A binding site made mostly of loops and rich in polar groups poses a difficult chemical problem: each amide, hydroxyl or carboxylate that a binder covers loses its contact with water and needs a new partner. The site considered here, on a bacterial DUF4174 domain-containing protein, was of this kind, with a tyrosine and a phenylalanine set among asparagines, serines, threonines and charged residues. A nanobody against it was mutated in rounds, and each variant was compared with its parent, the best design up to that point. All structures and changes in binding were computed, and none was checked by experiment.

The target sequence was: MLFKTILVLMVNLISMENINHINDLKWNYRVLVVKNNEEIDLSNKINLFKKEFDERDFIIIYTDGQSSFLNNRTMSNYFTKSVLKKIKNFESSNYLFLIGKDGDLKNSYSSEIQIERIFSDVDKMPMRKFEVLKRIKKKS

The starting nanobody was: EVQLVESGGGLVQAGESLRLSCAASGSGLNIVWMGWYRQPPGKQREGVAAINEYDEITYAESVKGRFAISKANAKNTVYLQMNSLRPEDTAVYYCKVFDNYRFYWGQGTQVTVSS

Backbone model:
């Protein structure tokens, strides 16, 4: 009952207008940062797994190191700087960056990654295991 | 898919002006960000100016006060007005857009500023 109420409230409170810093996403969302996406294949792979990303509470941020985008909308400069600070070294070639719900960078991947690897990495995290157990109890 | 066509480059004398245009075409366009980059001879490509769907503009420090970016949303076109040109502005200028979760680049247009 309480967990259900909190989840609904969190979803209702999070909008594009209320996101000004990547830390605003902590404890509600995991973040995948996609750097310099110029490939239709990567876009198609991410879209193919939309359900699996949503199930794990993902927000997907696109950036080129100057601007950042969420839901195909431009984010503020302040938000962009906060994202770039989390992924530190942006001078590398195209990368995917996994940021956990605790706001910490957990892993980075090449643009050729099998997306399922990201889900495997998330599913090993204690927070994800806890979330899955709560979902099972809620349905039983 | 997006195709970008730059135009307006050429050879000019220092102190003169040029206006670059970049027209985006394709189906299902939802362009939220448009920008100009340039690649000087023997150097890496660098950002010049950008404009987003909120009409927020950014400029590289080296071009502030001389260059002006603008757009015509009905035409999916971005412009770069380049005033008081210097030999250091010599570069291939590239248009770049963000559309439907992907970046696209134009083929580039040469700008040469003679002293």
């Amino acid at each position: 009952m309480l967990f259900k109420t909190i989840l609904v409230l969190m979803v209702n409170l999070i909008s594009m207008e209320n996101i000004n810093h990547i830390n605003d996403l902590k404890w509600n969302y995991r973040v995948l940062v996609v750097k310099n996406n110029e490939e239709i294949d990567l876009s198609n792979k991410i879209n193919l797994f939309k359900k699996e990303f949503d199930e794990r509470d993902f927000i997907i941020i696109y950036t080129d190191g100057q601007s950042s985008f969420l839901n195909n909308r431009t984010m503020s400069n302040y938000f962009t700087k906060s994202v770039l600070k989390k992924i530190k070294n942006f001078e590398s070639s195209n990368y995917l960056f996994l940021i956990g719900k605790d706001g910490d960078l957990k892993n980075s991947y090449s643009s050729e990654i099998q997306i399922e690897r990201i889900f495997s990495d998330v599913d090993k995290m204690p927070m994800r295991k806890f979330e899955v157990l709560k979902r099972i109890k809620k349905k039983s | 898919e997006v195709q970008l066509v730059e135009s307006g480059g050429g050879l000019v004398q220092a102190g003169e002006s040029l206006r670059l245009s970049c027209a985006a075409s394709g189906s299902g366009l939802n362009i939220v960000w448009m920008g100009w980059y340039r690649q000087p001879p023997g150097k890496q490509r660098e950002g010049v100016a950008a404009i987003n769907e909120y009409d927020e503009i950014t400029y590289a420090e080296s071009v502030k006060g001389r260059f002006a970016i603008s757009k015509a949303n009905a035409k999916n076109t971005v412009y770069l007005q380049m005033n008081s040109l210097r030999p250091e502005d010599t570069a291939v200028y590239y248009c770049k857009v963000f559309d439907n979760y992907r970046f696209y680049w134009g083929q580039g247009t040469q700008v040469t500023v003679s002293s």

Residues were numbered sequentially along each chain, without an antibody numbering scheme. In the starting model, the binder's CDR1 loop lay against target S67, F69, N72 and T74, and CDR2 met R73 and T74. CDR3 covered the target's N36 to I40 stretch, Y62 to D64, F69, N71 and N72, while framework residues Y37 and W105 hydrogen bonded to target D64 and E38, respectively.

Round 1 introduced V32L in CDR1, where the valine rested against target F69 and N72 and made a backbone hydrogen bond to T74. Predicted binding was greatly reduced, and the parent was kept. The leucine touched N72 and R73 but neither F69 nor T74, and binder N30 and N100 lost their backbone bonds to target N72. The longer side chain probably fitted poorly and disturbed the neighbouring loops.

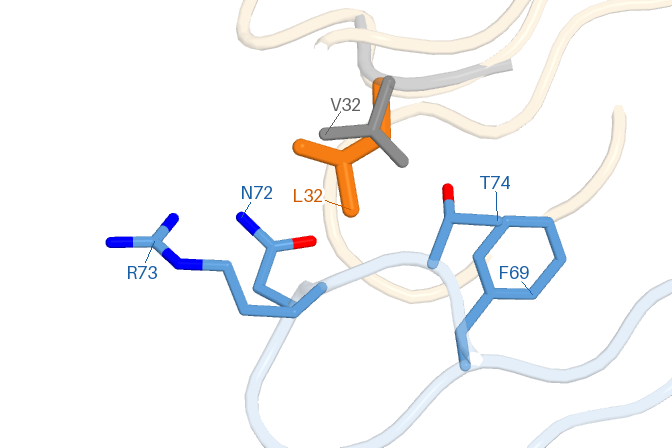
V32L beside target F69, N72, R73 and T74, with the old side chain gray, the new one orange and target residues blue. The close-ups each come from a single predicted structure, whose polar contacts are dashed; the discussion ignores those that don't recur across predictions.

In round 2, W33L replaced the adjacent tryptophan, which lay against target S67 and F69 and hydrogen bonded to S67. This variant ranked far worse. It could not be placed reliably on the target, so its contacts were unknown, but leucine lacks both the broad ring and the NH donor of tryptophan, and either loss may have mattered.

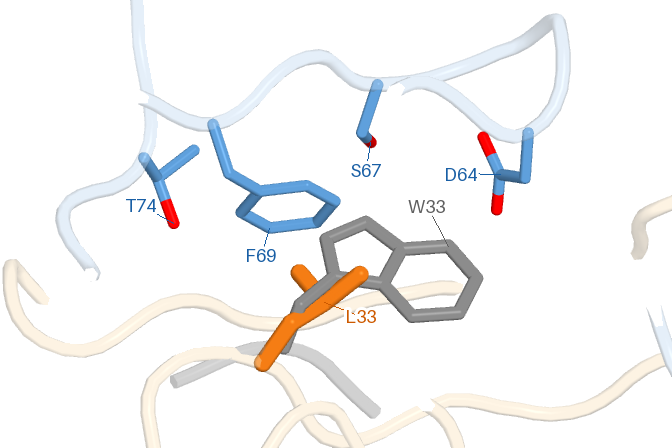
W33L with target D64, S67, F69 and T74.

Round 3 made E53I in CDR2, at a glutamate that contacted target T74 and hydrogen bonded to both its backbone and its side chain. The result was a large reduction in predicted binding. Isoleucine found no stable partner, and although some contacts appeared elsewhere, CDR1 lost its hydrogen bonds to target S67 and N72. The carboxylate's hold on T74, which a hydrocarbon cannot reproduce, probably helped to position both loops.

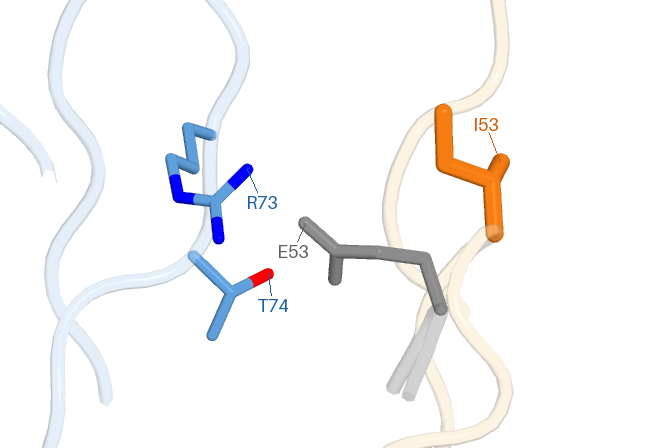
E53I near target R73 and T74.

Round 4 tested T58Y+N100S. In CDR2, T58 only grazed target N77, while the backbone of N100 in CDR3 hydrogen bonded to target N72. The pair ranked far worse than the parent and gave no dependable binding geometry. Serine could in principle have kept a backbone bond, so the parent's contacts did not explain the loss, and neither mutation could be singled out.

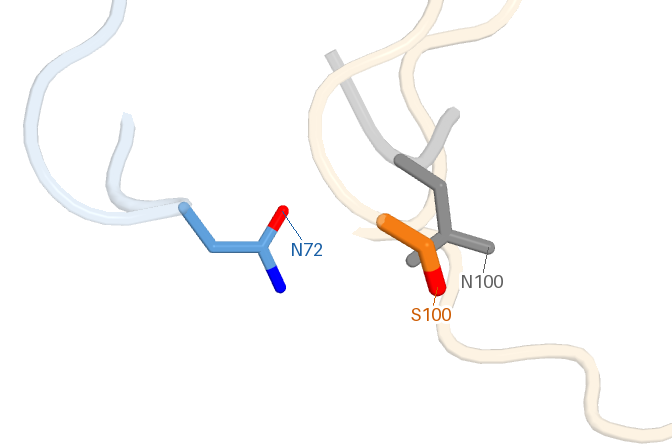
N100S next to target N72.

The mutation in round 5, N52G, removed a CDR2 side chain that leaned on target T74. Predicted binding was reduced. Glycine scarcely reached T74, and binder E53 lost its bond to that threonine's side chain, suggesting that the asparagine both covered T74 and steadied its own neighbour.

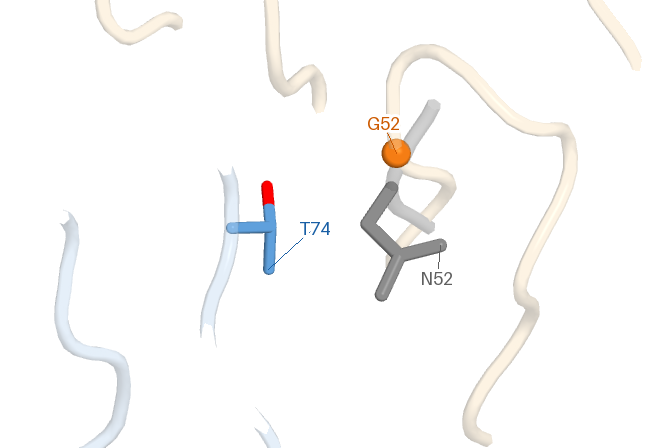
N52G beside target T74.

Round 6 introduced Y101R in CDR3. The tyrosine lay against target Y62, N71 and N72, and its backbone hydrogen bonded to N37 and N72. Predicted binding improved, and the variant became the parent. Arginine kept the N37 bond and the Y62 contact but exchanged N71 and N72 for target N47, while binder Y37 lost its bond to target D64. These contacts did not readily account for the gain, though a flexible polar chain may have suited the asparagine-rich surroundings better than a rigid ring.

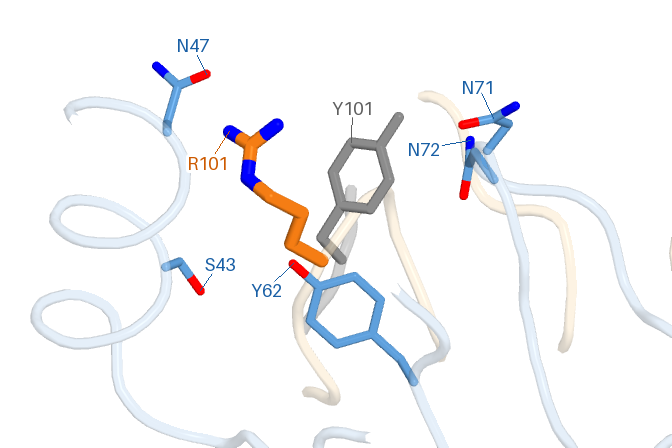
Y101R among target S43, N47, Y62, N71 and N72.

Round 7 applied V32L to the new parent, in which the valine still sat against target F69 and N72. The variant ranked far worse, and its placement on the target was uncertain. Arginine at binder position 101 had apparently done nothing to make room for the leucine.

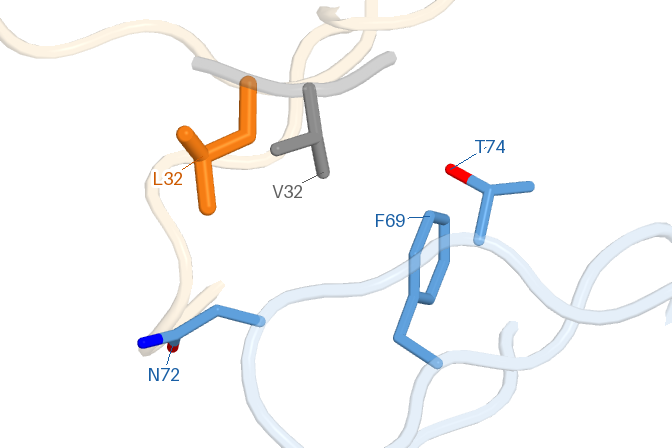
V32L with target F69, N72 and T74.

W33L was revisited in round 8, with the tryptophan touching target F69 and hydrogen bonding to S67. Predicted binding was sharply reduced. No trustworthy arrangement of the complex emerged, but similar results in two backgrounds suggested that the indole's combination of nonpolar surface and hydrogen bonding was hard to replace.

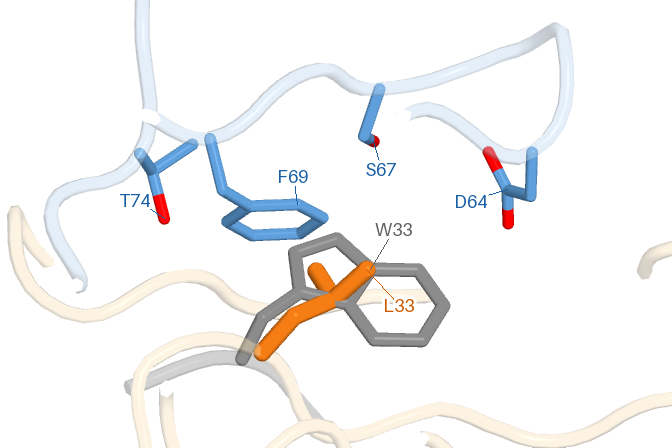
W33L, overlaid on the parent's pose, with target D64, S67, F69 and T74.

Round 9 made F103L in CDR3. The phenylalanine nestled among target N36, T63, D64 and F69, and its backbone hydrogen bonded to that of N37. Leucine ranked far worse, and the model did not settle on a binding mode. A smaller, branched side chain probably could not fill the space occupied by the flat ring, despite being hydrophobic too.

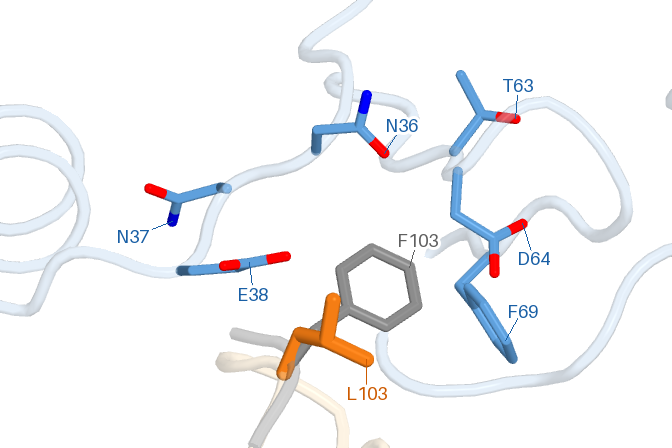
F103L, overlaid on the parent's pose, with target N36, N37, E38, T63, D64 and F69.

In round 10, V32R+F103P changed two residues that touched target F69, the valine also meeting N72 and the phenylalanine pairing its backbone with N37. Predicted binding was greatly reduced, and the new contacts could not be established. Proline has no backbone NH to donate, and arginine brought bulk and charge where even leucine had fared poorly, so either could have been responsible.

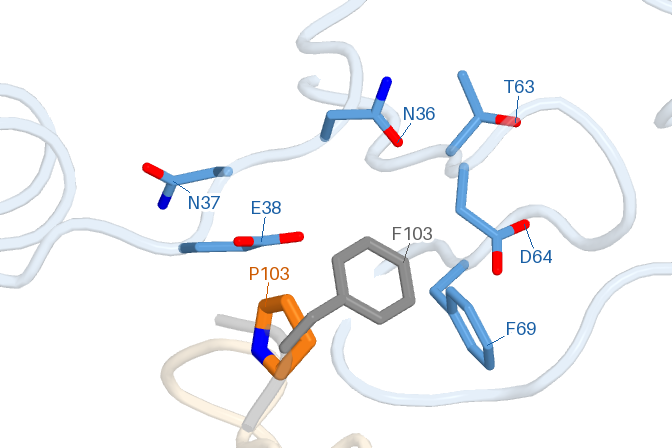
F103P, overlaid on the parent's pose, among target N36, N37, E38, T63, D64 and F69.

Round 11 tested N52G+D99G, altering the asparagine that rested on target T74 and a CDR3 aspartate that only brushed target N72. The double mutant ranked far worse. G52 made marginal contact and G99 none that persisted, while binder E53 lost both hydrogen bonds to T74 and binder N30 its bond to N72. Two glycines may have loosened the loops, although the share due to D99G was unclear because N52G alone had been tested in a different parent.

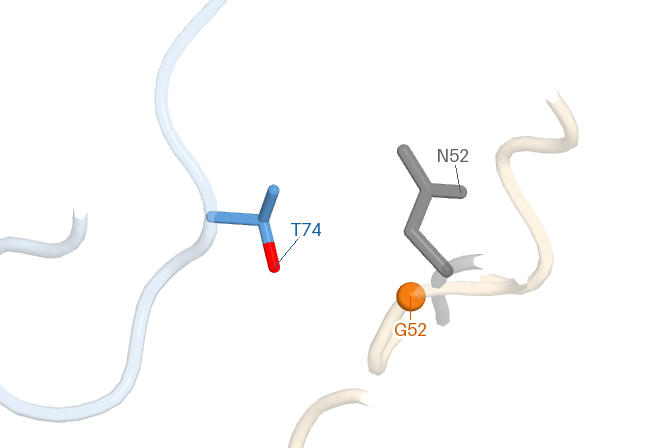
N52G with target T74.

Round 12 introduced E53H+R101F. The glutamate held target T74 through hydrogen bonds, and the arginine contacted target N47 and Y62 and bonded through its backbone to N37. A large reduction in predicted binding followed, with no reliable model of the interface. Losing the carboxylate and restoring a ring at position 101 were both plausible causes.

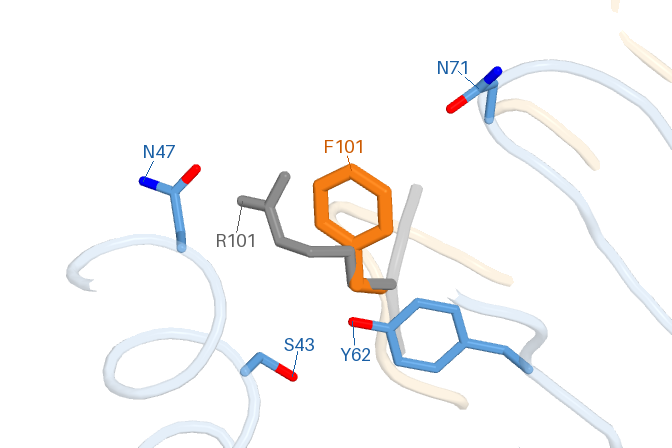
R101F near target S43, N47, Y62 and N71.

Round 13 tested I57K+R101N. In CDR2, I57 had no lasting contact with the target, whereas R101 met target N37, N47 and Y62. The variant ranked better, and both mutations were carried forward. K57 likewise found no steady partner. N101 gave up N47, kept the N37 bond and the Y62 contact, and added a hydrogen bond to the backbone of target N72. A short amide reaching that backbone offered a likely explanation, but an indirect contribution from the lysine could not be excluded.

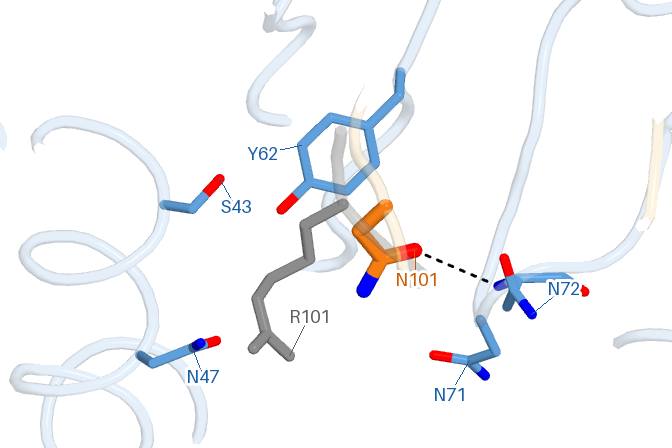
R101N among target S43, N47, Y62, N71 and N72.

In round 14, V32L+D99Q replaced the valine lying against target F69 and N72 and the aspartate at the fringe of N72. Predicted binding was reduced. As in round 1, leucine touched N72 and R73 rather than F69, and binder N30 and N100 lost their backbone bonds to N72; the glutamine made no consistent contact. The recurring pattern pointed toward the leucine, although the effect of D99Q was not isolated.

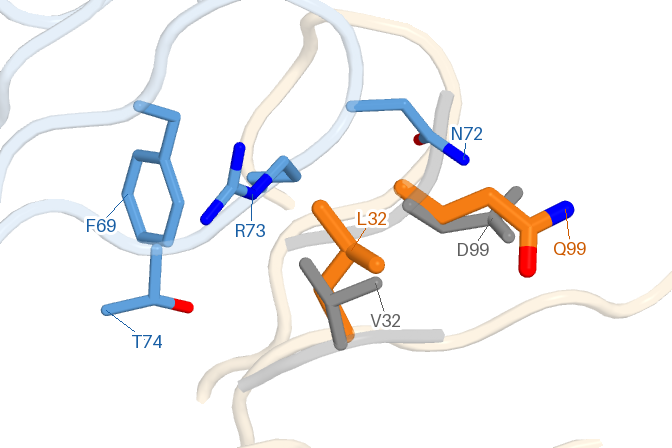
V32L+D99Q with target F69, N72, R73 and T74.

Round 15 made N101Y+R102A in CDR3. The asparagine touched target Y62 and hydrogen bonded to N37 and N72, while the arginine only skimmed target N37, E38 and S43. This combination ranked far worse. Tyrosine lay against Y62, N71 and N72, with its backbone bonded to S43 instead of N37, and alanine made only faint contact with S43. The loss of the asparagine's bonds may have contributed, as may the removal of a positive charge near target E38.

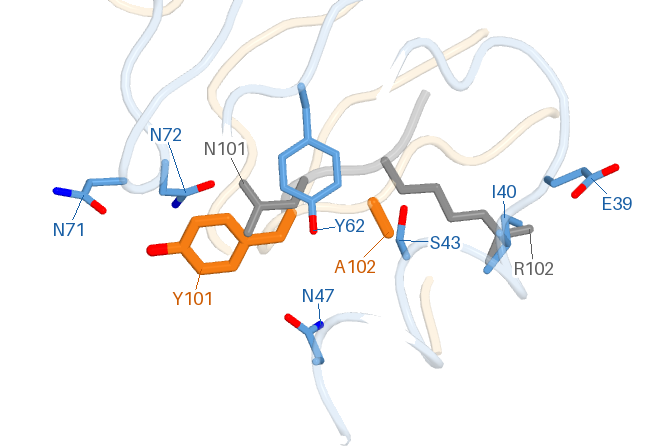
N101Y+R102A with target E39, I40, S43, N47, Y62, N71 and N72.

Round 16 introduced N101Y alone, at the same asparagine that engaged target N37, Y62 and N72. Predicted binding was greatly reduced, and the parent was retained. Tyrosine preserved the N37 bond and covered Y62, N71 and N72, but made no hydrogen bond to the N72 backbone. The single mutation was thus enough for a large loss, suggesting that a well-placed amide was worth more here than broader aromatic contact.

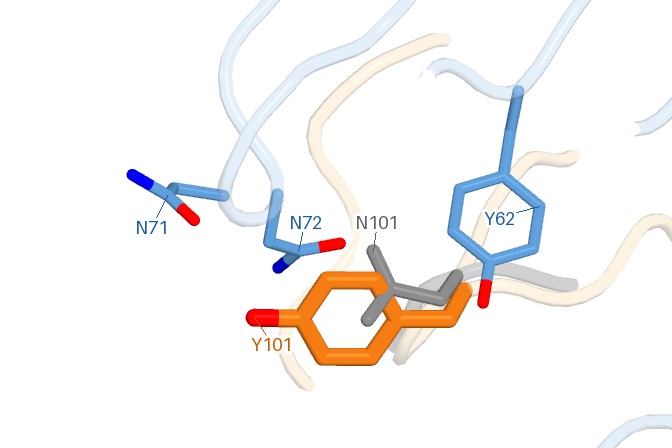
N101Y beside target Y62, N71 and N72.

The best design overall was that of round 13, which differed from the starting nanobody by I57K+Y101N. It ranked far better than the start, and its interface was predicted with confidence.

Its sequence was: EVQLVESGGGLVQAGESLRLSCAASGSGLNIVWMGWYRQPPGKQREGVAAINEYDEKTYAESVKGRFAISKANAKNTVYLQMNSLRPEDTAVYYCKVFDNNRFYWGQGTQVTVSS

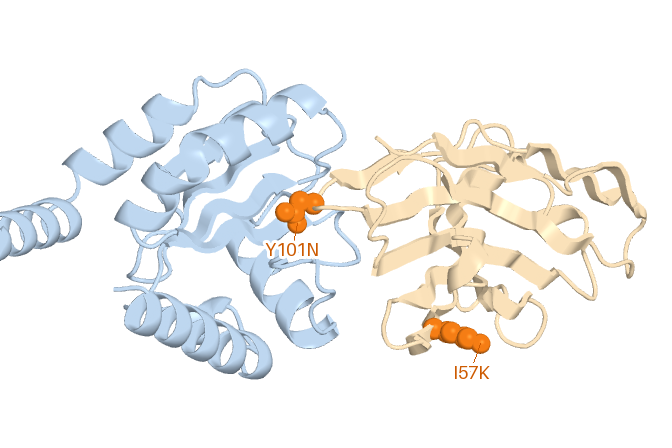
The whole final complex, with the target pale blue, the binder pale orange and the side chains changed by I57K+Y101N as orange spheres.

Taken together, the predictions favored a binder that surrounded target F69 with closely fitting side chains: a compact valine at position 32, a tryptophan at 33 that also bonded to target S67, and a phenylalanine at 103 whose backbone paired with target N37. Around these they favored specific polar partners, namely asparagine at 52 and glutamate at 53 for target T74, and a polar, nonaromatic residue at 101, where asparagine reached the backbone of target N72. Binder F98 against target Y62 and F69, the salt bridge from binder K96 to target D64, and the hydrogen bonds of framework Y37 and W105 also belonged to the modelled interface, but were never varied. The changes to avoid, by these predictions, were leucine at 32, 33 or 103, glycine at 52, a hydrocarbon in place of the carboxylate at 53, and tyrosine at 101.